Shaping an antibody against a bacterial fasciclin domain

The starting design is an antibody Fv that rests mainly on its heavy-chain loops, with one light-chain edge also meeting the target, a bacterial fasciclin domain-containing protein. All structures and binding outcomes here come from prediction, not from experiment.

Target: MYQPRTPSNIRTAPLRLFWGLLALALVASACGGEDGPPARSGAAFDAGPNLVQLAQSDAEFSTLVDAVVTADLVGTLSGTDEFTVFAPTNDAFEATLSELGITAEQLLADKAQLTDILLNHVTPGVVLADQVIALDGGTVTTVFGDRLAIDGTSIGGANLTATDLLANNGVIHVIDSVLLPSPAASGGGEQ

Starting design: VH: EVQLQQSGPELEKPGASVKISCMASGYTFLMYPMNWVKQSNGKSLEWIGNILPYRGSTRYNQKFKDKATLTVDKSSSTAYMQLKSLTSEDSAVYYCARENPTPVSGSSLDYWGQGTSVTVSS VL: DIVMTQSPATLSVTPGDRVSLSCRASQSIENDLHWYQQKSHESPRLLIKYKYPVGIPSRFSGSGSGSDFTLSINSVEPEDVGVYYCQNNINYIFTFGSGTKLEIK

Structure prediction before any mutation:
Amino acid sequence: MYQPRTPSNIRTAPLRLFWGLLALALVASACGGEDGPPARSGAAFDAGPNLVQLAQSDAEFSTLVDAVVTADLVGTLSGTDEFTVFAPTNDAFEATLSELGITAEQLLADKAQLTDILLNHVTPGVVLADQVIALDGGTVTTVFGDRLAIDGTSIGGANLTATDLLANNGVIHVIDSVLLPSPAASGGGEQ
Amino acid sequence: EVQLQQSGPELEKPGASVKISCMASGYTFLMYPMNWVKQSNGKSLEWIGNILPYRGSTRYNQKFKDKATLTVDKSSSTAYMQLKSLTSEDSAVYYCARENPTPVSGSSLDYWGQGTSVTVSS
Amino acid sequence: DIVMTQSPATLSVTPGDRVSLSCRASQSIENDLHWYQQKSHESPRLLIKYKYPVGIPSRFSGSGSGSDFTLSINSVEPEDVGVYYCQNNINYIFTFGSGTKLEIK
Repeated sequence: MYQPRTPSNIRTAPLRLFWGLLALALVASACGGEDGPPARSGAAFDAGPNLVQLAQSDAEFSTLVDAVVTADLVGTLSGTDEFTVFAPTNDAFEATLSELGITAEQLLADKAQLTDILLNHVTPGVVLADQVIALDGGTVTTVFGDRLAIDGTSIGGANLTATDLLANNGVIHVIDSVLLPSPAASGGGEQ
Repeated sequence: EVQLQQSGPELEKPGASVKISCMASGYTFLMYPMNWVKQSNGKSLEWIGNILPYRGSTRYNQKFKDKATLTVDKSSSTAYMQLKSLTSEDSAVYYCARENPTPVSGSSLDYWGQGTSVTVSS
Repeated sequence: DIVMTQSPATLSVTPGDRVSLSCRASQSIENDLHWYQQKSHESPRLLIKYKYPVGIPSRFSGSGSGSDFTLSINSVEPEDVGVYYCQNNINYIFTFGSGTKLEIK
């Protein structure tokens, strides 16, 4: 089993420095096959866990994993393309659900809505913590289409509590609340 | 090697409908919105709309919402645009283009199909 | 609705010239400004995302923020002939400028 990488274990400088001059454009383009991080340093090249396996290896993400399975996103997030996942912990789910006055069962009851929520936690490509912070008052756009405002170490109103948990096909950043889709991002009720 | 391969030229009569295809390869089709852009007279670019293939959710430019219908076939990684009630004003080149939302604020169109010429005889 | 105004409409230059193409938005679009190049008989190509080039020659650069943006070419080459478009989608609607045609005298 892969050990999750904590922020203290992550080497952010080499990728940031090299790609800081050109990589924002290249990462933003997500140009075919080239998008992966540089060869994983020190890896025995056992391929390591993919995003789903990495999330499954930690009980703190059991609600997130159940949601991914329910929404049929396992295949997509286990593929070869790279993604960045903003992962709420079980406590983060509980905190958001308590604030909304609903249960986890109620949240999971509508597969289409659940899928929209989960797609609001994913963005294409590998966006490391340094790159998120360097966007300096900008946004990260999710697969759902929501624009998550970056304010210090907060994204979309959620605090990053651990970052740069590397998988073989992406990165997980841990957040302390669920990123609910905004009405503006949903296309105003069009289909 | 992201590639977007569009269907060939169309010649149609006023009032007809046409369906243009855009076959995607080299990336995860379901996770990137597909956009359609009209180019008239080889100059002006007008965004028609986009579709997220995963859910089939769409957003349209209001100018085109009664003209164009965007769909996808997930199993063939193909996006479609149907134009209905064709008039001479619909004569243009139509592009599909992949939307890339990361990492910079906003979205760009990072890969484009070769274009499909639609000609409506008046 | 955001209106994107590009100027000049046509720019005639001599190879080696340094040129600047302007794109102005009718309201602030923060950093959501992207540049495309379209050569004759080709599809548009993403050239610069905001101010960062996308696999293009170093003579191209983007600058500006808010509502006023510039594409600069520090030494024009004959292969740079084409039309240049700016684009934003800050309101989830993609809006293109009218384009600047770059041609050689």

Numbering is sequential along each chain. Binder residues are marked heavy or light; all others are the target's. Heavy CDR-H1 and CDR-H2 cover a largely hydrophobic patch around F83 and L119, flanked by acidic D81 and D116. CDR-H3 lies near P124, V127 and T141, while the light chain gathers around R147.

Q: Heavy M31 lies against T76, F83, L119 and V143, and heavy V104 grazes L135 and T139. What do heavy M31F and V104D do?

A: Predicted affinity decreases sharply. The phenylalanine keeps methionine's partners, but the binder shifts and heavy Y54 loses D72 and L73. The aspartate sits against greasy L135, plausibly a costly place for a charge.

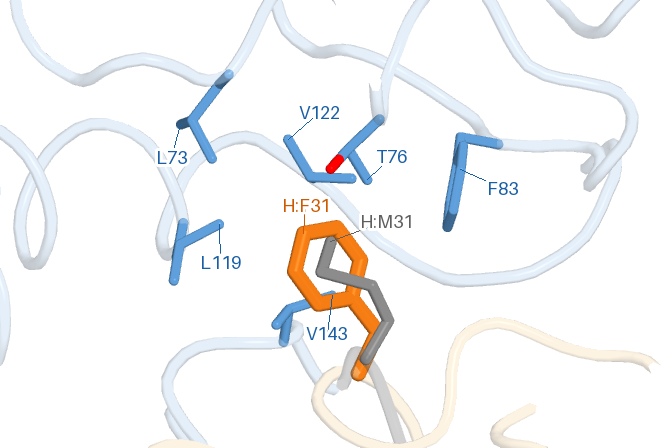
Heavy M31F beside target T76, F83, L119 and V143, with the old side chain gray, the new orange and the target blue. Throughout, dashed lines are the polar contacts of just the one model drawn; some don't hold up in repeat predictions, and the text doesn't count them.

Q: Heavy Y54 hydrogen-bonds to the A71 and D72 backbone and touches L73, T115 and L119. Light N89 and I90 hydrogen-bond to R147. How do heavy Y54A, light N89D and light I90V fare?

A: Predicted affinity hardly changes. The alanine only brushes L119 and the valine loses its bond, but the aspartate's salt bridge to R147 may compensate.

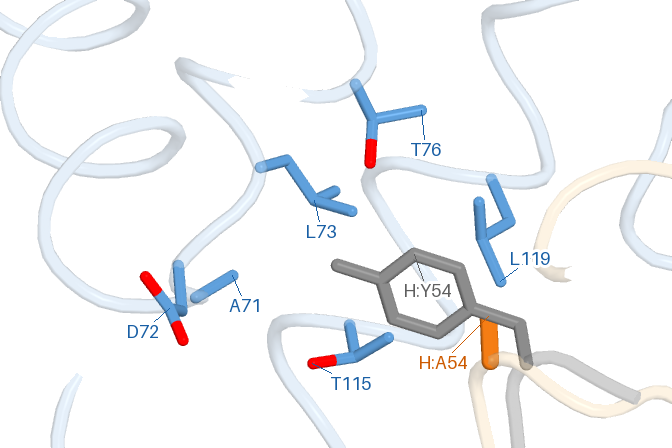
Heavy Y54A with target A71, D72, L73 and L119.

Q: Heavy Y32 touches P124, heavy P101 touches P124 and T141, and heavy D110 has no lasting partner. What about heavy Y32N, P101R and D110L?

A: This is expected to be a weaker binder. The arginine bonds to the T142 and V143 backbone and the leucine skims E34, but P124 is largely uncovered, which may cost more.

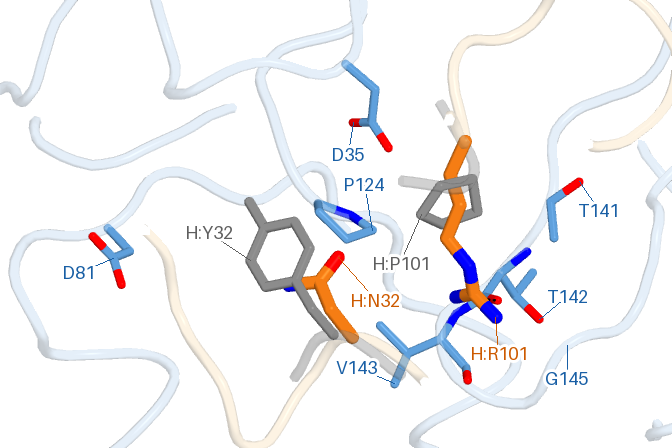
Heavy P101R and Y32N near target P124, T141, T142 and V143.

Q: Heavy M31 and Y54 share L119, and light Y92 rests on R147, A184 and A185. What follows from heavy M31W, heavy Y54K and light Y92G?

A: They are predicted to diminish binding greatly, and no reliable placement emerges. Tryptophan may crowd the patch while two aromatic contacts disappear, but that is conjecture.

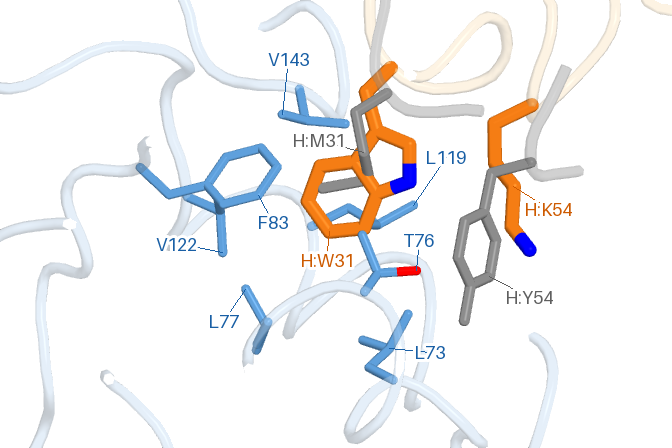
Heavy M31W and Y54K near target L73, F83 and L119.

Q: Heavy P103 touches V127, heavy V104 skims L135 and T139, and light N89 bonds to R147. Where do heavy P103I, heavy V104S and light N89D lead?

A: Predicted affinity stays about level. The isoleucine adds V140, the serine grazes T139 and the aspartate again pairs with R147. These contacts do not explain the lack of gain.

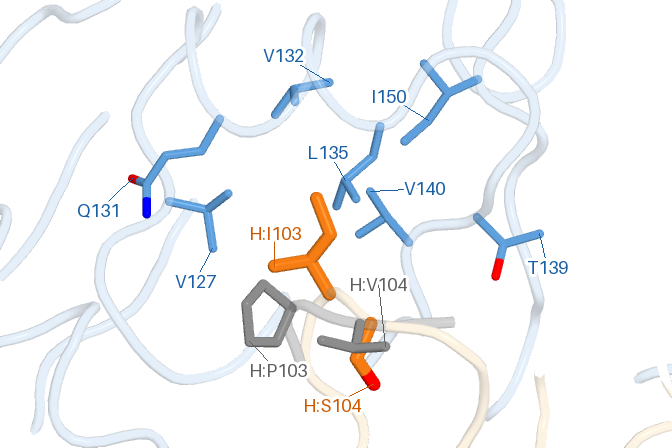
Heavy P103I and V104S by target V127, T139 and V140.

Q: With heavy M31 on the hydrophobic patch and light N89 bonded to R147, what do heavy M31V and light N89E bring?

A: Predicted affinity decreases. The glutamate forms a salt bridge to R147 but lacks the backbone bond. The valine keeps only F83 and V143, probably being too short to span the patch.

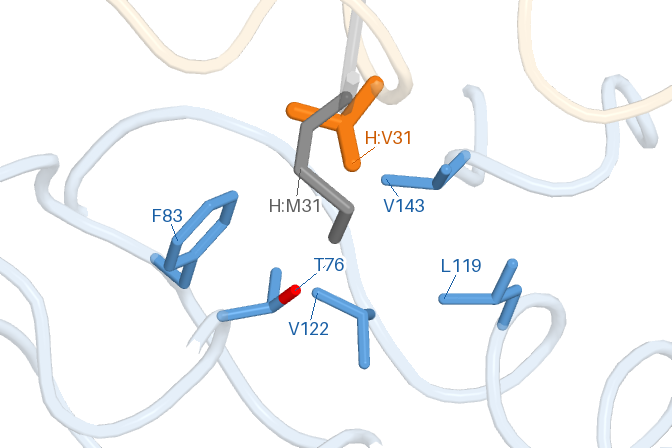
Heavy M31V with target T76, F83, L119 and V143.

Q: Heavy T28 bonds to D81 and touches F83, heavy Y32 covers P124, and heavy N100 has no regular contact. What happens with heavy T28V, Y32N and N100G?

A: A much weaker binder is expected, with no dependable arrangement to inspect. Valine lacks threonine's hydroxyl for D81, and losing the tyrosine ring may add to the cost.

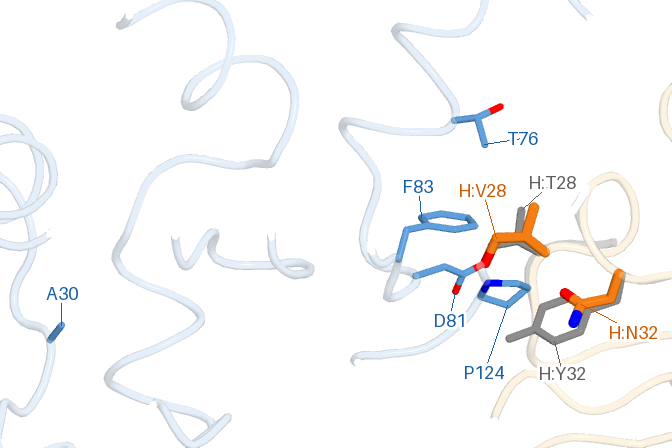
Heavy T28V and Y32N near target D81, F83 and P124.

Q: Heavy R55 touches A112 and T115 and forms a salt bridge with D116. Heavy G106 skims T139, T141 and R147, and light I90 bonds to R147 through its backbone. How do heavy R55H, heavy G106N and light I90V compare?

A: Predicted binding is essentially unchanged. The histidine hydrogen-bonds to D116, the asparagine bonds to T139 and touches R147, and the valine keeps the backbone bond. The salt bridge appears replaceable.

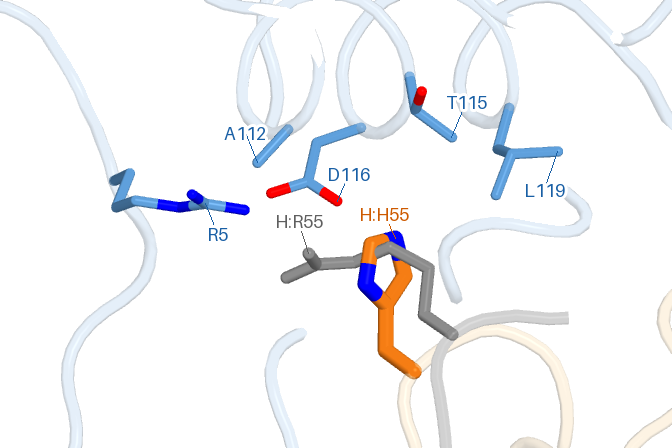
Heavy R55H beside target A112, T115 and D116.

Q: Heavy Y32 covers P124, and heavy S107 brushes T141 and R147. What comes of heavy Y32P and S107G?

A: Predicted affinity decreases steeply. The glycine only skims T141, the proline holds no contact, and heavy T28 loses its backbone bond to D81. Proline may distort CDR-H1.

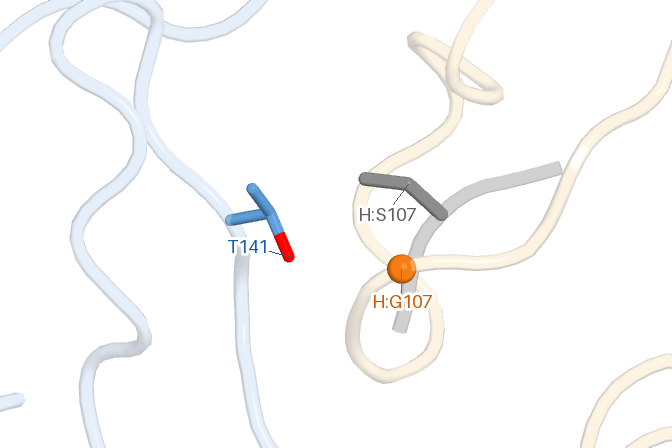
Heavy S107G next to target T141.

Q: Heavy M31 spans T76, F83, L119 and V143, and heavy P103 touches V127. What do heavy M31F and P103L do together?

A: They are predicted to boost binding, and both carry forward in the best design so far. The phenylalanine adds L73. The leucine adds L135 and a backbone bond with T139, plausibly because it has the amide hydrogen that proline lacks. Heavy V104 also bonds to T139, and heavy Y54 to D116. Given round 1, the value of M31F seems to depend on its company.

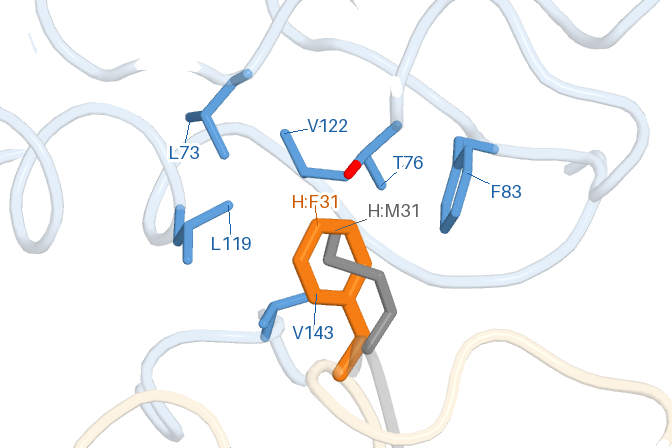
Heavy M31F among target L73, T76, F83, L119 and V143.

Q: Heavy F31 covers the hydrophobic patch, heavy T102 grazes T139, V140 and T141, and light I90 bonds to R147. What about heavy F31Y, heavy T102S and light I90L?

A: The result is expected to be a far weaker binder. The serine and leucine change few contacts, but the tyrosine loses L73 and F83. Its hydroxyl may suit this oily site poorly.

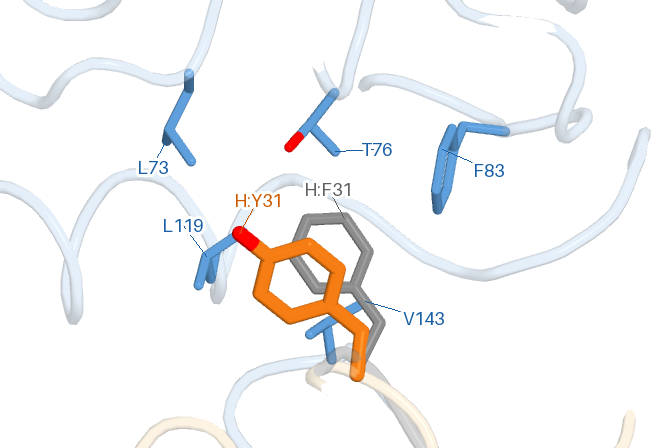
Heavy F31Y with target L73, F83 and L119.

Q: Heavy F31 contacts F83 and its neighbours, heavy V104 bonds to T139 through its backbone, and heavy S107 skims R147. How do heavy F31Q, V104L and S107P fare?

A: Predicted affinity decreases greatly, and the complex cannot be placed with confidence. A polar amide in the patch or a proline constraining CDR-H3 could be responsible.

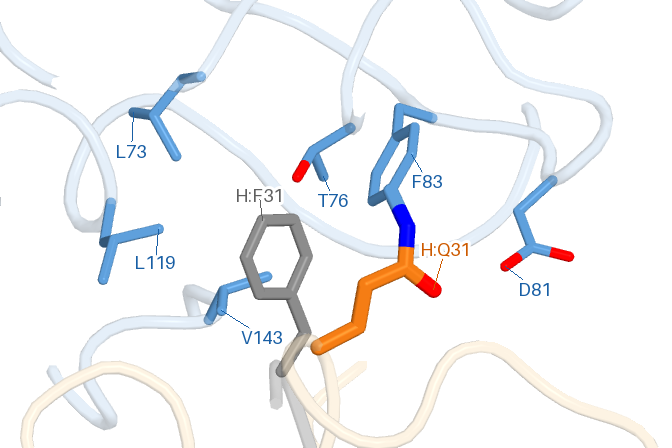
Heavy F31Q near target F83, L119 and V143.

Q: Heavy N100 has no stable partner, heavy T102 brushes T139 through T141, and heavy V104 bonds to T139. What follows from heavy N100L, T102L and V104D?

A: Predicted affinity increases, and all three join the best design so far. Heavy L100 skims G125, while heavy L102 lies on P124 and T141 and pairs backbones with T141. Heavy D104 meets G138 and bonds to the T139 backbone, rather than resting on L135 as in round 1. CDR-H3 seems to zip along the target's strand. In the adjusted position, heavy Y32 bonds to the E82 backbone and heavy R55 loses its salt bridge.

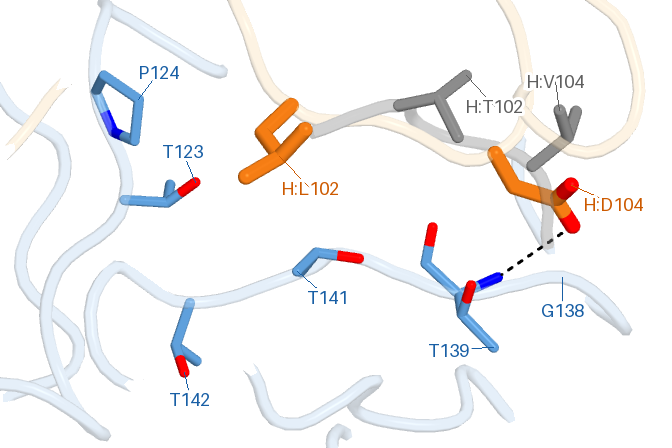
Heavy T102L and V104D along target P124, G138, T139 and T141.

Q: Heavy F31 sits on the patch, heavy L52 grazes T141, T142 and G145, and light Y52 has no consistent contact. What do heavy F31L, heavy L52G and light Y52H bring?

A: They are predicted to diminish binding severely, leaving no trustworthy structure. Smaller side chains at both heavy positions may leave gaps, though the cause is unresolved.

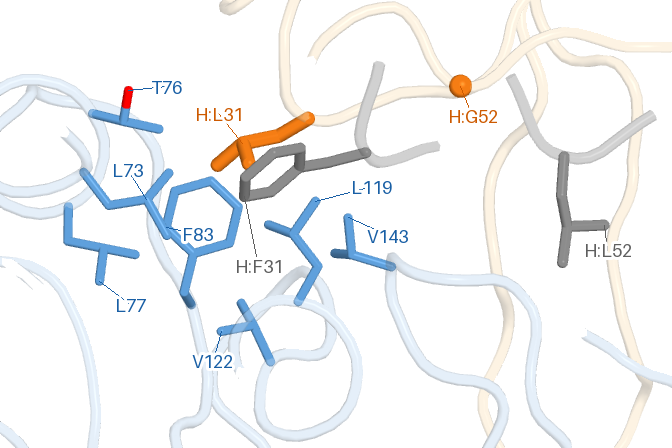
Heavy F31L and L52G near target F83, L119 and V143.

Q: Heavy Y54 touches T115, L119 and F144 and bonds to D116, while heavy P101 touches V127. What happens with heavy Y54I and P101I?

A: A much weaker binder is expected. Heavy I54 keeps only L119, heavy I101 moves to P124 and T141, and heavy Y32 loses D81 and E82. Since round 2 tolerated alanine at heavy 54, the proline may matter more, or the tyrosine may have gained importance in this arrangement.

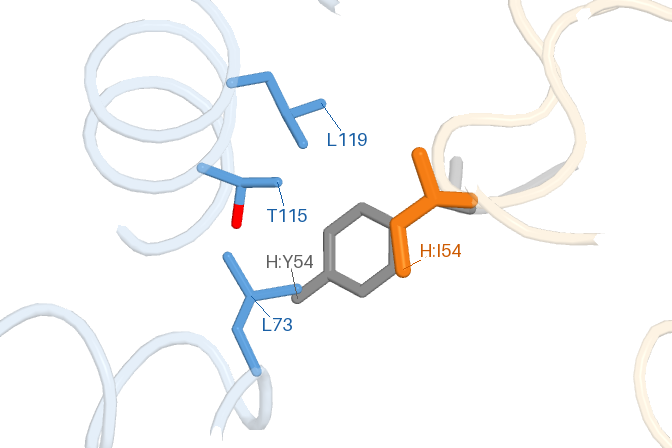
Heavy Y54I by target L73, T115 and L119, with the old binder laid onto the new pose.

Q: Heavy L100 skims G125, and light P53 skims G36, P37 and P38. How do heavy L100I and light P53T compare?

A: Predicted affinity holds roughly steady. The isoleucine settles against G125 and the threonine has no lasting contact, suggesting that both positions are peripheral.

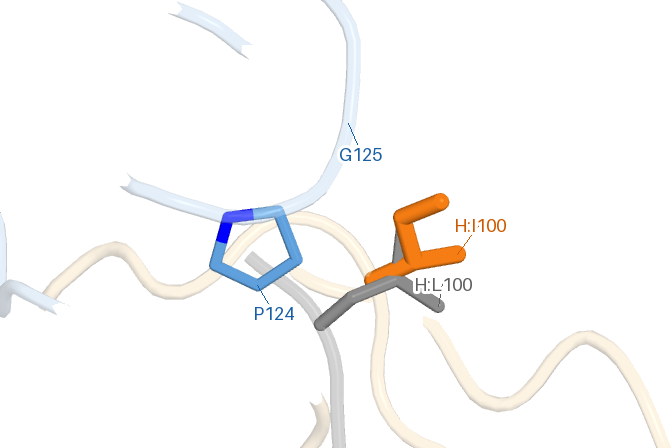
Heavy L100I beside target P124 and G125.

Q: Heavy T28 touches T76 and bonds to D81, heavy L103 meets V127, L135 and V140, and light K49 has no firm partner. What about heavy T28Q, heavy L103Y and light K49R?

A: Predicted affinity decreases. The glutamine gains surface contact with D81 and F83 but loses the side-chain bond, and the arginine finds no partner. The tyrosine keeps only L135, perhaps too bulky for the site.

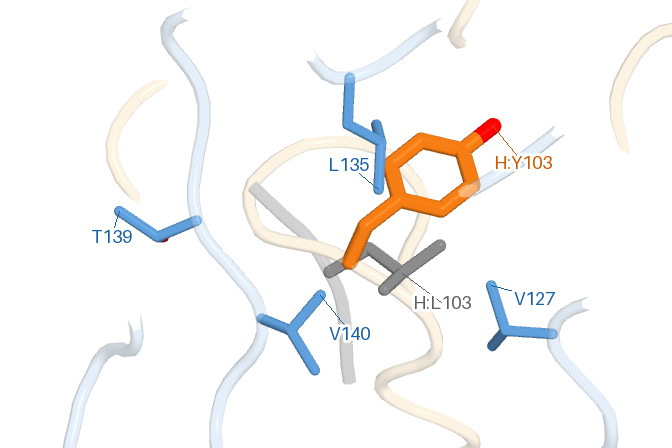
Heavy L103Y with target V127, L135 and V140.

The best design overall comes from round 13 and carries heavy M31F, N100L, T102L, P103L and V104D. Its modelled interface is confident, and it is expected to be a far stronger binder than the start.

Final design: VH: EVQLQQSGPELEKPGASVKISCMASGYTFLFYPMNWVKQSNGKSLEWIGNILPYRGSTRYNQKFKDKATLTVDKSSSTAYMQLKSLTSEDSAVYYCARELPLLDSGSSLDYWGQGTSVTVSS VL: DIVMTQSPATLSVTPGDRVSLSCRASQSIENDLHWYQQKSHESPRLLIKYKYPVGIPSRFSGSGSGSDFTLSINSVEPEDVGVYYCQNNINYIFTFGSGTKLEIK

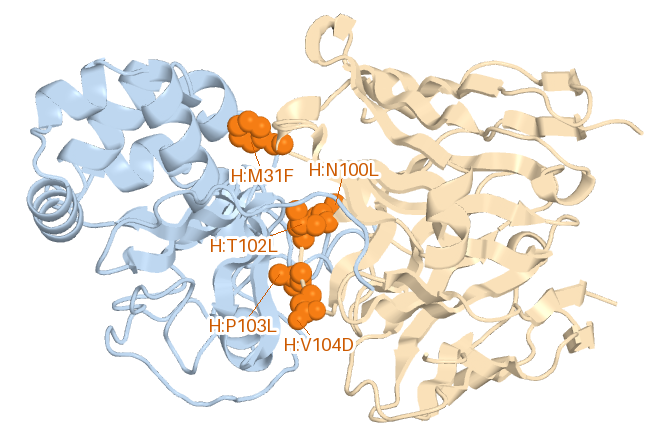
The whole final complex, target pale blue and binder pale orange, with side chains that differ from the start as orange spheres.

What does this target want? No substitution is tested alone, so individual credit is inferred. The predictions favor phenylalanine at heavy 31 over T76, F83, L119 and V143, a small hydrogen-bonding threonine at heavy 28 for D81, and tyrosines at heavy 32 and 54 that combine nonpolar contact with bonds to E82 and D116.

In CDR-H3 they favor proline at heavy 101, leucines at heavy 102 and 103 against P124, V127, L135 and V140, and backbone pairing with T139 and T141. Aspartate at heavy 104 suits when it can reach the T139 backbone. Light Y92 supports this edge through T139, T141 and R147.

The predictions argue against polar, oversized or undersized side chains at heavy 31, losing the ring at heavy 32, and tyrosine at heavy 103. Added salt bridges to R147 bring no net predicted gain in the combinations tried.